# A nanobody against a bacterial stress-response A/B barrel protein

The target was a bacterial stress-response A/B barrel domain-containing protein.

Target sequence: MFVHVVNFWLKKDLSEADRQKFVEGVKTLGNIESIKTFSVGPPAATDRPVIDRSYDFCELTVFDDAAGHDEYQVHPLHLKFIDDCKHLWEKVLIYDSESI

Starting nanobody, numbered sequentially along the chain: EVQLVESGGRLVRTGGSLRLSCAASGRTSSIFVVGWFRQAPGKEREVVAAISPASGPTWHADFVKGRFTISRDNAKNTVYLQMNSLKPEDTAVYYCAAFADDEGGQIEAYWGQGTQVTVSS

Folding the sequences together gives this model.
Amino acid sequence: MFVHVVNFWLKKDLSEADRQKFVEGVKTLGNIESIKTFSVGPPAATDRPVIDRSYDFCELTVFDDAAGHDEYQVHPLHLKFIDDCKHLWEKVLIYDSESI
Amino acid sequence: EVQLVESGGRLVRTGGSLRLSCAASGRTSSIFVVGWFRQAPGKEREVVAAISPASGPTWHADFVKGRFTISRDNAKNTVYLQMNSLKPEDTAVYYCAAFADDEGGQIEAYWGQGTQVTVSS
């Protein structure tokens, strides 16, 4: 199992329309067929010192293996999302892991 | 920074073949995807094919399936688009794009200037 986690920090000065454009854009990634589990959302309301809540959105994509992640990487929906939306975020931080 | 130079676009007859090249220079090690895009006048830019230069997977759009093939030569930092069985509807400016991570956590997009492909009937 290959797990791909992307945390997005959006630009501080985004209009509501631009924020909605990001939300609609990132949701389209869920249509990529190699993804077994897809979730995107803001930080949960959990409140412990070890929880990092500084990001604006966390995208979770789970694949059967690394090949599924490779298919995601070259998928046109992924390229379109980057092309349409990369100017809306300040930075991303990615955690990729494989199950033991 | 990354610089991309496309070449190979020209006028060909219906049924003909072309090979486009996209030569990359600069800090190419951070590139995780290279894609070919096209834009016909009055139409939206669309993805034609993509390749992961590190792992090798490819994707091709349905409208070019079986006719176009993306490939790479990592020793030359060059990505190719072999175009066969060309049709008049393939007429467009073809762009290569490279998507690369930067140290600040942004994704940078680098675009070539485009190469014109014209398919005559």

All structures and binding outcomes described here were computed rather than measured.

## CDR3 at the target's strand

In this binder, Gly105Tyr boosted predicted binding. The glycine, in CDR3, had made a backbone-to-backbone hydrogen bond with target Val92. Tyrosine kept that bond and laid its side chain against target Lys91 and Leu93. Nearby, binder Ile107 gained a contact with target Val92, and binder Glu108 formed a salt bridge with target Lys86.

A side chain here probably covered strand surface that glycine had left bare, and it may also have steadied the loop. This mutant became the working design.

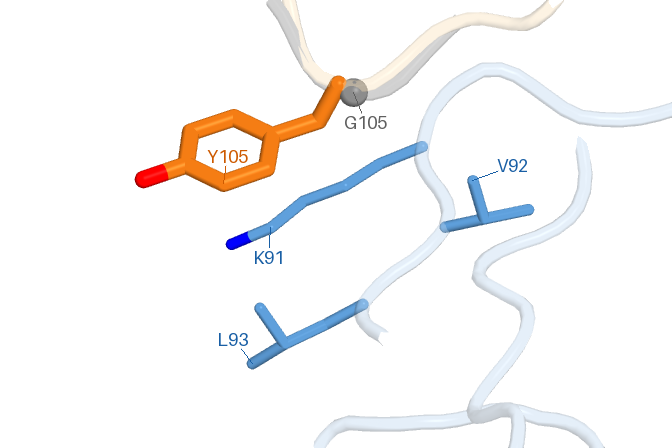
Gly105Tyr, with the old residue in gray, the new side chain in orange and target Lys91, Val92 and Leu93 in blue. Only one of the repeated predictions is pictured each time, with dashes for its possible hydrogen bonds; the description keeps to bonds found in a majority of the models.

## CDR2 and CDR3 along the target's helices

Under Thr58Ile, predicted affinity for the target held steady. Threonine at this CDR2 position only grazed target Val74, and isoleucine did the same, so the extra hydrophobic surface apparently had little to bury itself against. Neighboring binder Pro57 picked up a contact with target Val74, to no evident benefit. Thr58 stayed.

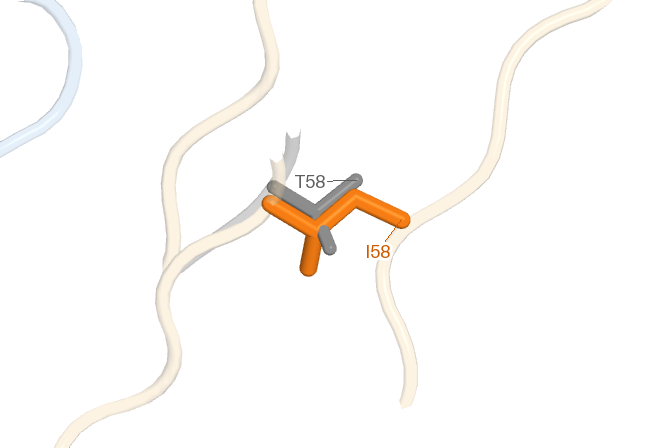
Thr58Ile, with no target residue near enough to be drawn.

I'd call Phe99Trp/Glu108Asp a loser for predicted binding, and the pair was dropped. In CDR3, tryptophan rested on target Leu79 and Ile82 just as phenylalanine had. Aspartate, one methylene shorter than glutamate, lost the salt bridge to target Lys86, and binder Ile107 came away from target Trp89. Either the shorter acid or the bulkier ring could have been responsible, since the two changed together.

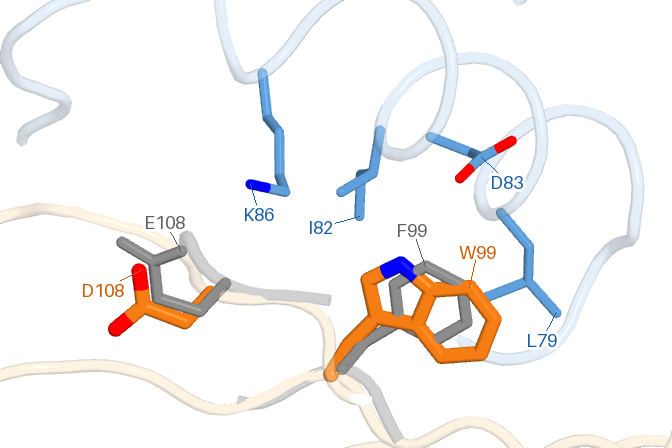
Phe99Trp/Glu108Asp beside target Leu79, Ile82, Asp83 and Lys86.

## CDR1 and CDR2 around target Gln73 and Val74

Ser52Val improved the nanobody's modelled binding and was carried into the working design. Serine in CDR2 had brushed target Val74, while valine lay at the fringe of target Asp70, Gln73 and Val74 without packing firmly on any of them. A small hydrophobic group may have suited this edge of the site, but such light contacts did not really explain the gain.

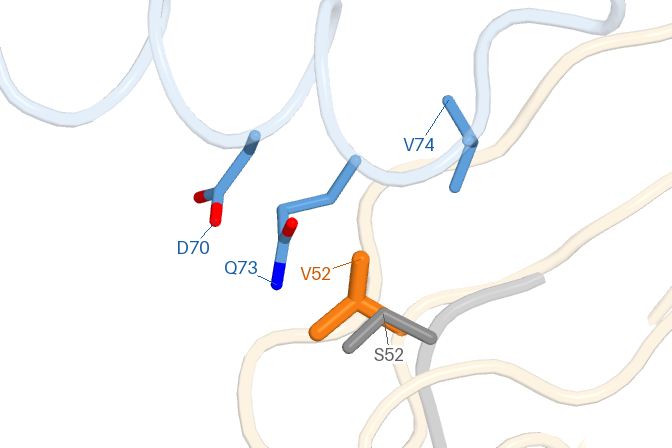
Ser52Val with target Asp70, Gln73 and Val74.

With Val52Leu, computed affinity stayed about level. The longer leucine reached target Asp70, Gln73 and Val74 and settled against them, and binder Gln106 gained a hydrogen bond to the backbone of target Trp89. Binder Val33, however, lost its contact with target Gln73. The gains and the loss may have offset each other, and the working design kept valine.

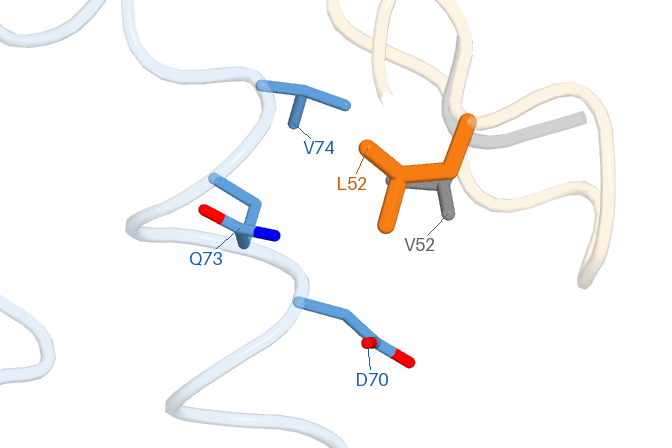
Val52Leu with target Asp70, Gln73 and Val74.

I'd count Val33Asn a heavy loss for predicted binding. Valine in CDR1 had sat against target Gln73 and Leu79. Asparagine still touched Leu79 and made a hydrogen bond to the backbone of Gln73. The likely trouble was that an amide must shed water to enter a largely nonpolar contact, a cost that a new hydrogen bond need not repay. Val33 was retained.

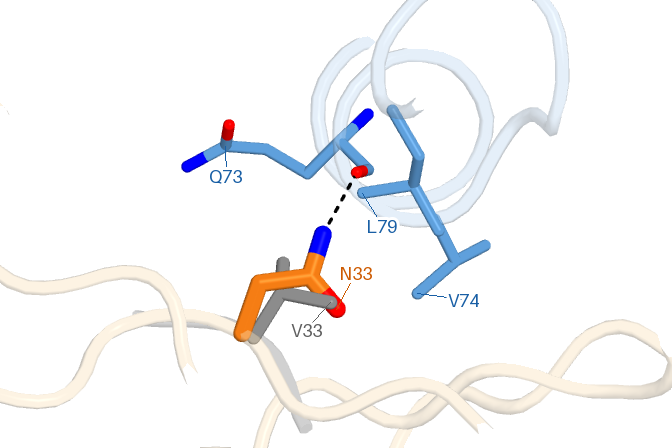
Val33Asn beside target Gln73, Val74 and Leu79.

## CDR3 near target Lys86

In this binder, Ala109Val strengthened predicted binding. Alanine had touched target Lys86 in the starting model but had no consistent target contact in the working design. Valine packed against that lysine. Much of a lysine side chain is hydrocarbon, and the added methyl groups plausibly gave CDR3 enough reach to rest on it. Val109 joined the working design.

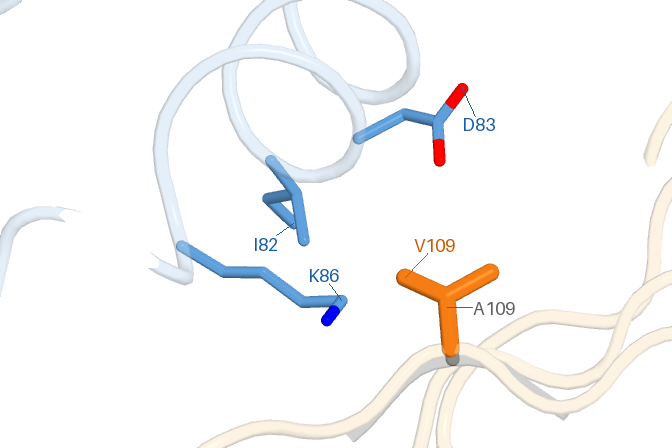
Ala109Val with target Ile82, Asp83 and Lys86.

## The CDR2 rim and the CDR3 strand contact

Under Pro53Val, expected affinity was essentially unchanged. Neither residue at this CDR2 position made lasting contact with the target. Its neighbors did gain some: binder Val52 settled against target Asp70 and Val74, and binder Ser55 hydrogen-bonded to target Asp70. Those additions brought no net advantage, so proline stayed.

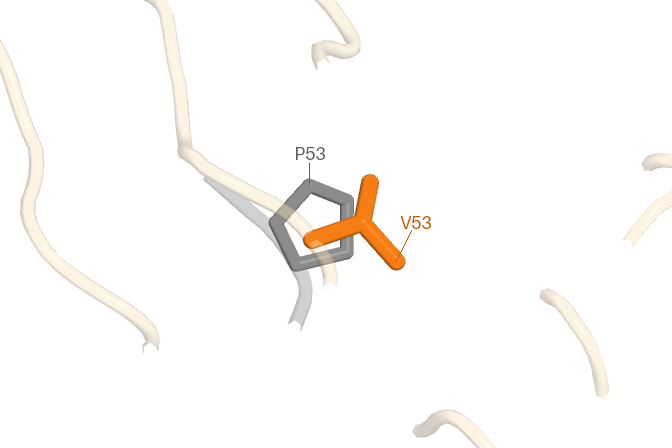
Pro53Val, with no target residue close enough to show.

I'd call Tyr105His neutral for predicted binding. Histidine preserved the backbone hydrogen bond with target Val92 and the packing on target Lys91, but the smaller ring no longer lay against target Leu93. That contact therefore seemed dispensable when the others held. The working design kept tyrosine.

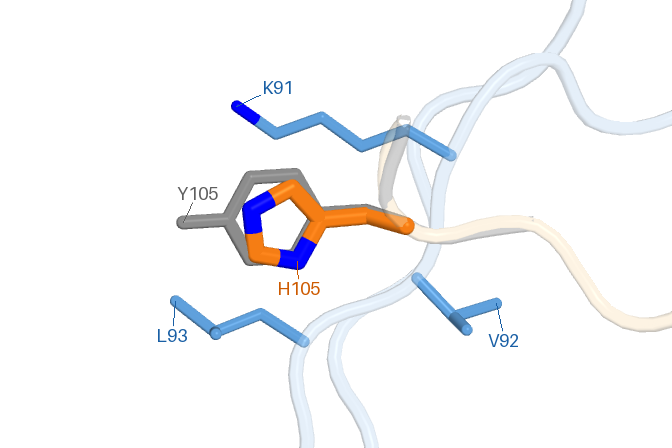
Tyr105His beside target Lys91, Val92 and Leu93.

## CDR2 from target Asp70 to Pro76

Together, Pro57Thr/Trp59Phe boosted modelled binding. Proline had simply leaned on target Asp70, whereas threonine hydrogen-bonded to it and packed against both it and target Glu71. At binder position 59, phenylalanine covered target Val74 and Pro76 as tryptophan had. Elsewhere, binder Val33 reached target Val74, while target Asp70 gained packing from binder Val52 and a hydrogen bond from binder Ser55.

A hydroxyl is a natural partner for a carboxylate, which makes threonine a tempting explanation, but the smaller ring could also have let CDR2 seat better. Neither mutation was tried alone, and both were carried forward.

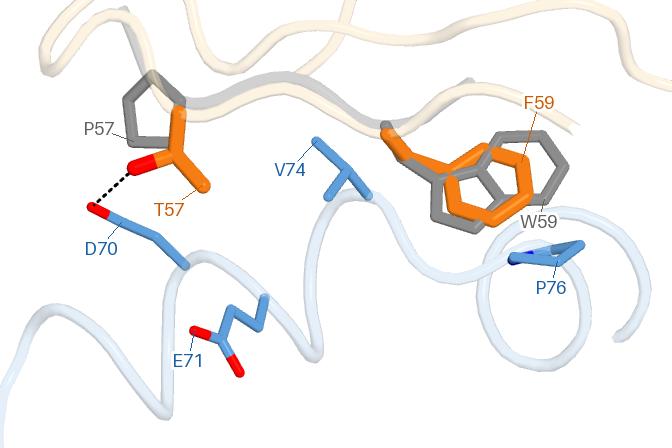
Pro57Thr/Trp59Phe with target Asp70, Glu71, Val74 and Pro76.

Under Thr58Ser, predicted affinity held steady. Serine only skimmed target Val74, like the threonine it replaced. Taken with the isoleucine mutant, this suggested that the side chain at 58 mattered little to the interface, although both its neighbors engaged the target. Threonine remained.

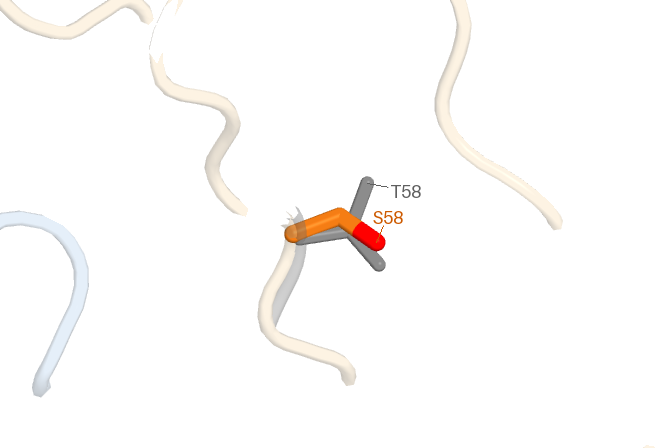
Thr58Ser, with no target residue within drawing distance.

I'd rate Val52Ser, a return to the starting residue, neutral for computed binding. Serine gave up valine's packing on target Asp70 and made only glancing contact with target Val74. The hydrogen bonds from binder Ser55 and Thr57 to target Asp70 disappeared as well.

Valine's earlier advantage thus seemed to depend on its surroundings, and those hydrogen bonds looked less important than the structure alone would suggest. The working design still carried Val52.

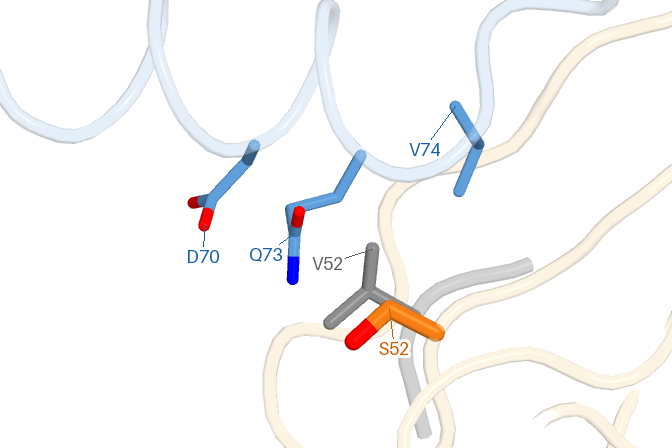
Val52Ser with target Asp70, Gln73 and Val74.

In this binder, Ser55Thr did not appreciably alter predicted binding. Threonine kept the hydrogen bond to target Asp70 and added some packing on it, while binder Thr57 lost touch with target Glu71. It looked like an even trade between similar hydroxyl-bearing residues, and serine stayed.

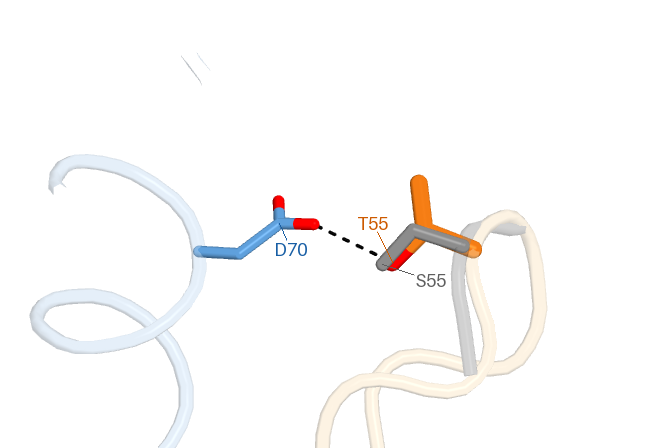
Ser55Thr beside target Asp70.

## The hydrophobic patch at target Leu79 and Ile82

Under Val109Trp, predicted affinity fell sharply. Valine had rested on target Lys86, but tryptophan lay on target Leu79 and Ile82, a patch that other binder residues already covered. Binder Phe32 lost target Ile82, binder Val33 lost target Leu79, and binder Ile107 lost target Trp89.

The indole appeared to make room for itself by displacing its neighbors. With alanine probably too short and tryptophan too large, valine was the best fit tried here, and it was kept.

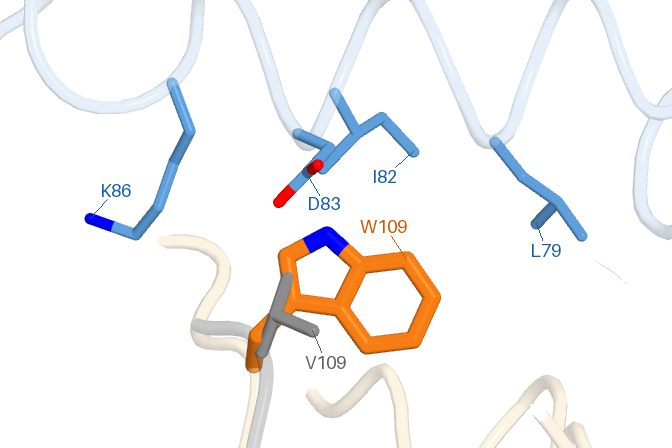
Val109Trp with target Leu79, Ile82, Asp83 and Lys86.

I'd call Val33Leu/Glu108Asp a loser for modelled binding by a wide margin. Leucine touched the same target residues as valine, Gln73, Val74 and Leu79, while aspartate lost the salt bridge to target Lys86 and found no stable partner. Binder Phe37 and Val47 gained contact with target Leu79, but binder Phe32, Val52 and Thr57 lost their packing on target Ile82, Asp70 and Glu71, respectively.

Such scattered changes suggested that the nanobody had shifted on the helices. Both mutants containing Glu108Asp fared worse, which cast suspicion on the shortened acid without isolating it. Neither mutation was kept.

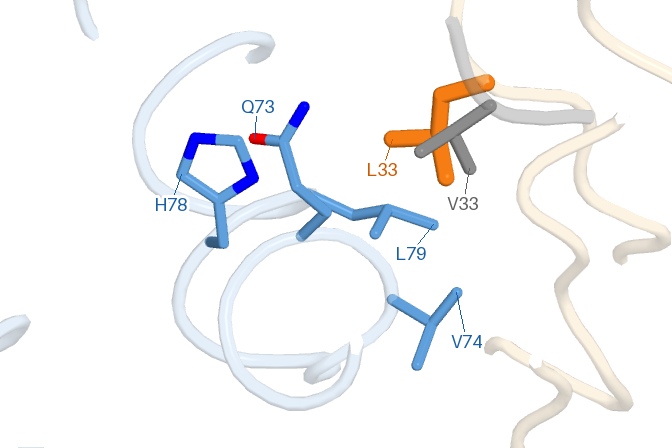
Val33Leu beside target Gln73, Val74, His78 and Leu79.

## The strand at target Lys91 to Leu93

Tyr105Arg left the nanobody's predicted binding about where it was. Arginine maintained the backbone hydrogen bond with target Val92 and packed on target Val92 and Leu93, giving up tyrosine's contact with target Lys91. Its long aliphatic stem could apparently stand in for an aromatic ring. Tyrosine stayed in the working design.

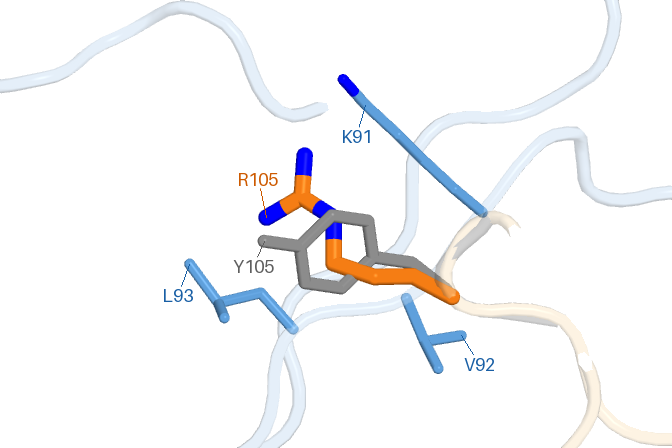
Tyr105Arg with target Lys91, Val92 and Leu93.

Under Tyr105His, now in a background containing Thr57 and Phe59, computed affinity again held steady. Histidine lay against target Lys91, lost target Leu93 and kept the main-chain pairing with target Val92, adding a further hydrogen bond to that residue's backbone. Tyrosine, histidine and arginine all served about equally, so replacing glycine with a substantial side chain seemed to matter more than the exact chemistry. Histidine was not adopted.

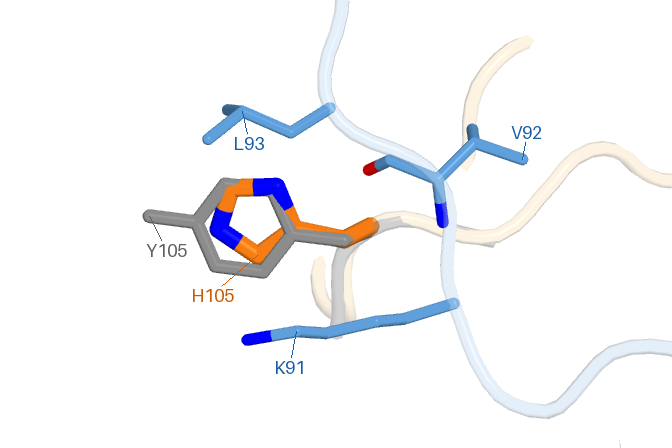
Tyr105His with target Lys91, Val92 and Leu93.

## CDR2 over target Val74 and Pro76

I'd judge Val52His/Phe59Ile a loss for predicted binding. Histidine exchanged valine's packing on target Asp70 for marginal contact with target Asp70, Gln73 and Val74. Isoleucine still covered target Val74 and Pro76 and also reached target His75, while binder Thr57 lost its hydrogen bond to target Asp70.

That bond had vanished without penalty under Val52Ser, so it was unlikely to be the whole story. A poorly fitting histidine or the loss of a flat ring at 59 could each have contributed. The pair was set aside.

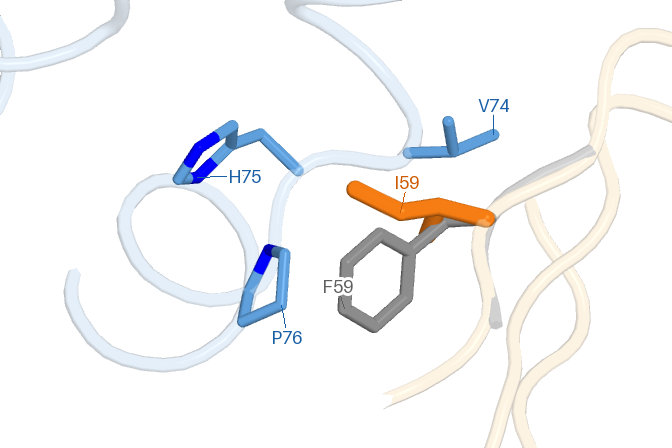
Phe59Ile beside target Val74, His75 and Pro76.

## The whole interface

The best design overall was Ser52Val/Pro57Thr/Trp59Phe/Gly105Tyr/Ala109Val. Its predicted binding was far better than that of the starting nanobody, and its interface was modelled with confidence.

Final sequence: EVQLVESGGRLVRTGGSLRLSCAASGRTSSIFVVGWFRQAPGKEREVVAAIVPASGTTFHADFVKGRFTISRDNAKNTVYLQMNSLKPEDTAVYYCAAFADDEGYQIEVYWGQGTQVTVSS

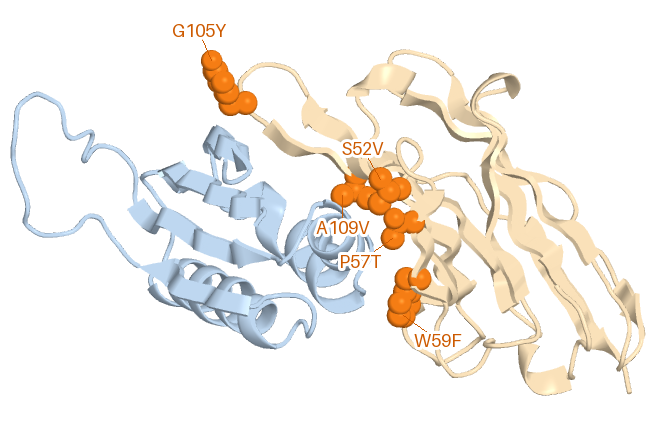
The final complex, with the target in pale blue, the binder in pale orange and the side chains that differ from the start as orange spheres.

Along the target's strand, the predictions favored a CDR3 that paired its backbone with target Val92 and carried a sizable side chain at 105, whether tyrosine, histidine or arginine. Binder Gln106 and Ile107 supported this region but were never varied. At target Lys86, the favored arrangement was a compact hydrophobic valine at binder 109 and, less certainly, a glutamate at 108 long enough to form the salt bridge.

Across the helices, the models favored snug nonpolar packing, with binder Val33 on target Gln73, Val74 and Leu79, and binder Phe32 and Phe99 meeting over target Ile82. In CDR2, Thr57 by target Asp70 and Glu71 and Phe59 over target Val74 and Pro76 were favored as a pair. Valine was a reasonable choice at binder 52, although its benefit depended on context, and positions 53, 55 and 58 tolerated the substitutions tried.

The clearest things to avoid, by these predictions, were a polar amide at binder 33, a very bulky residue at 109 and glycine at 105. Aspartate at 108 combined with a larger residue at 33 or 99 was also disfavored, as was histidine at 52 with isoleucine at 59. The predictions generally favored side chains that covered free target surface while leaving the existing hydrophobic packing in place.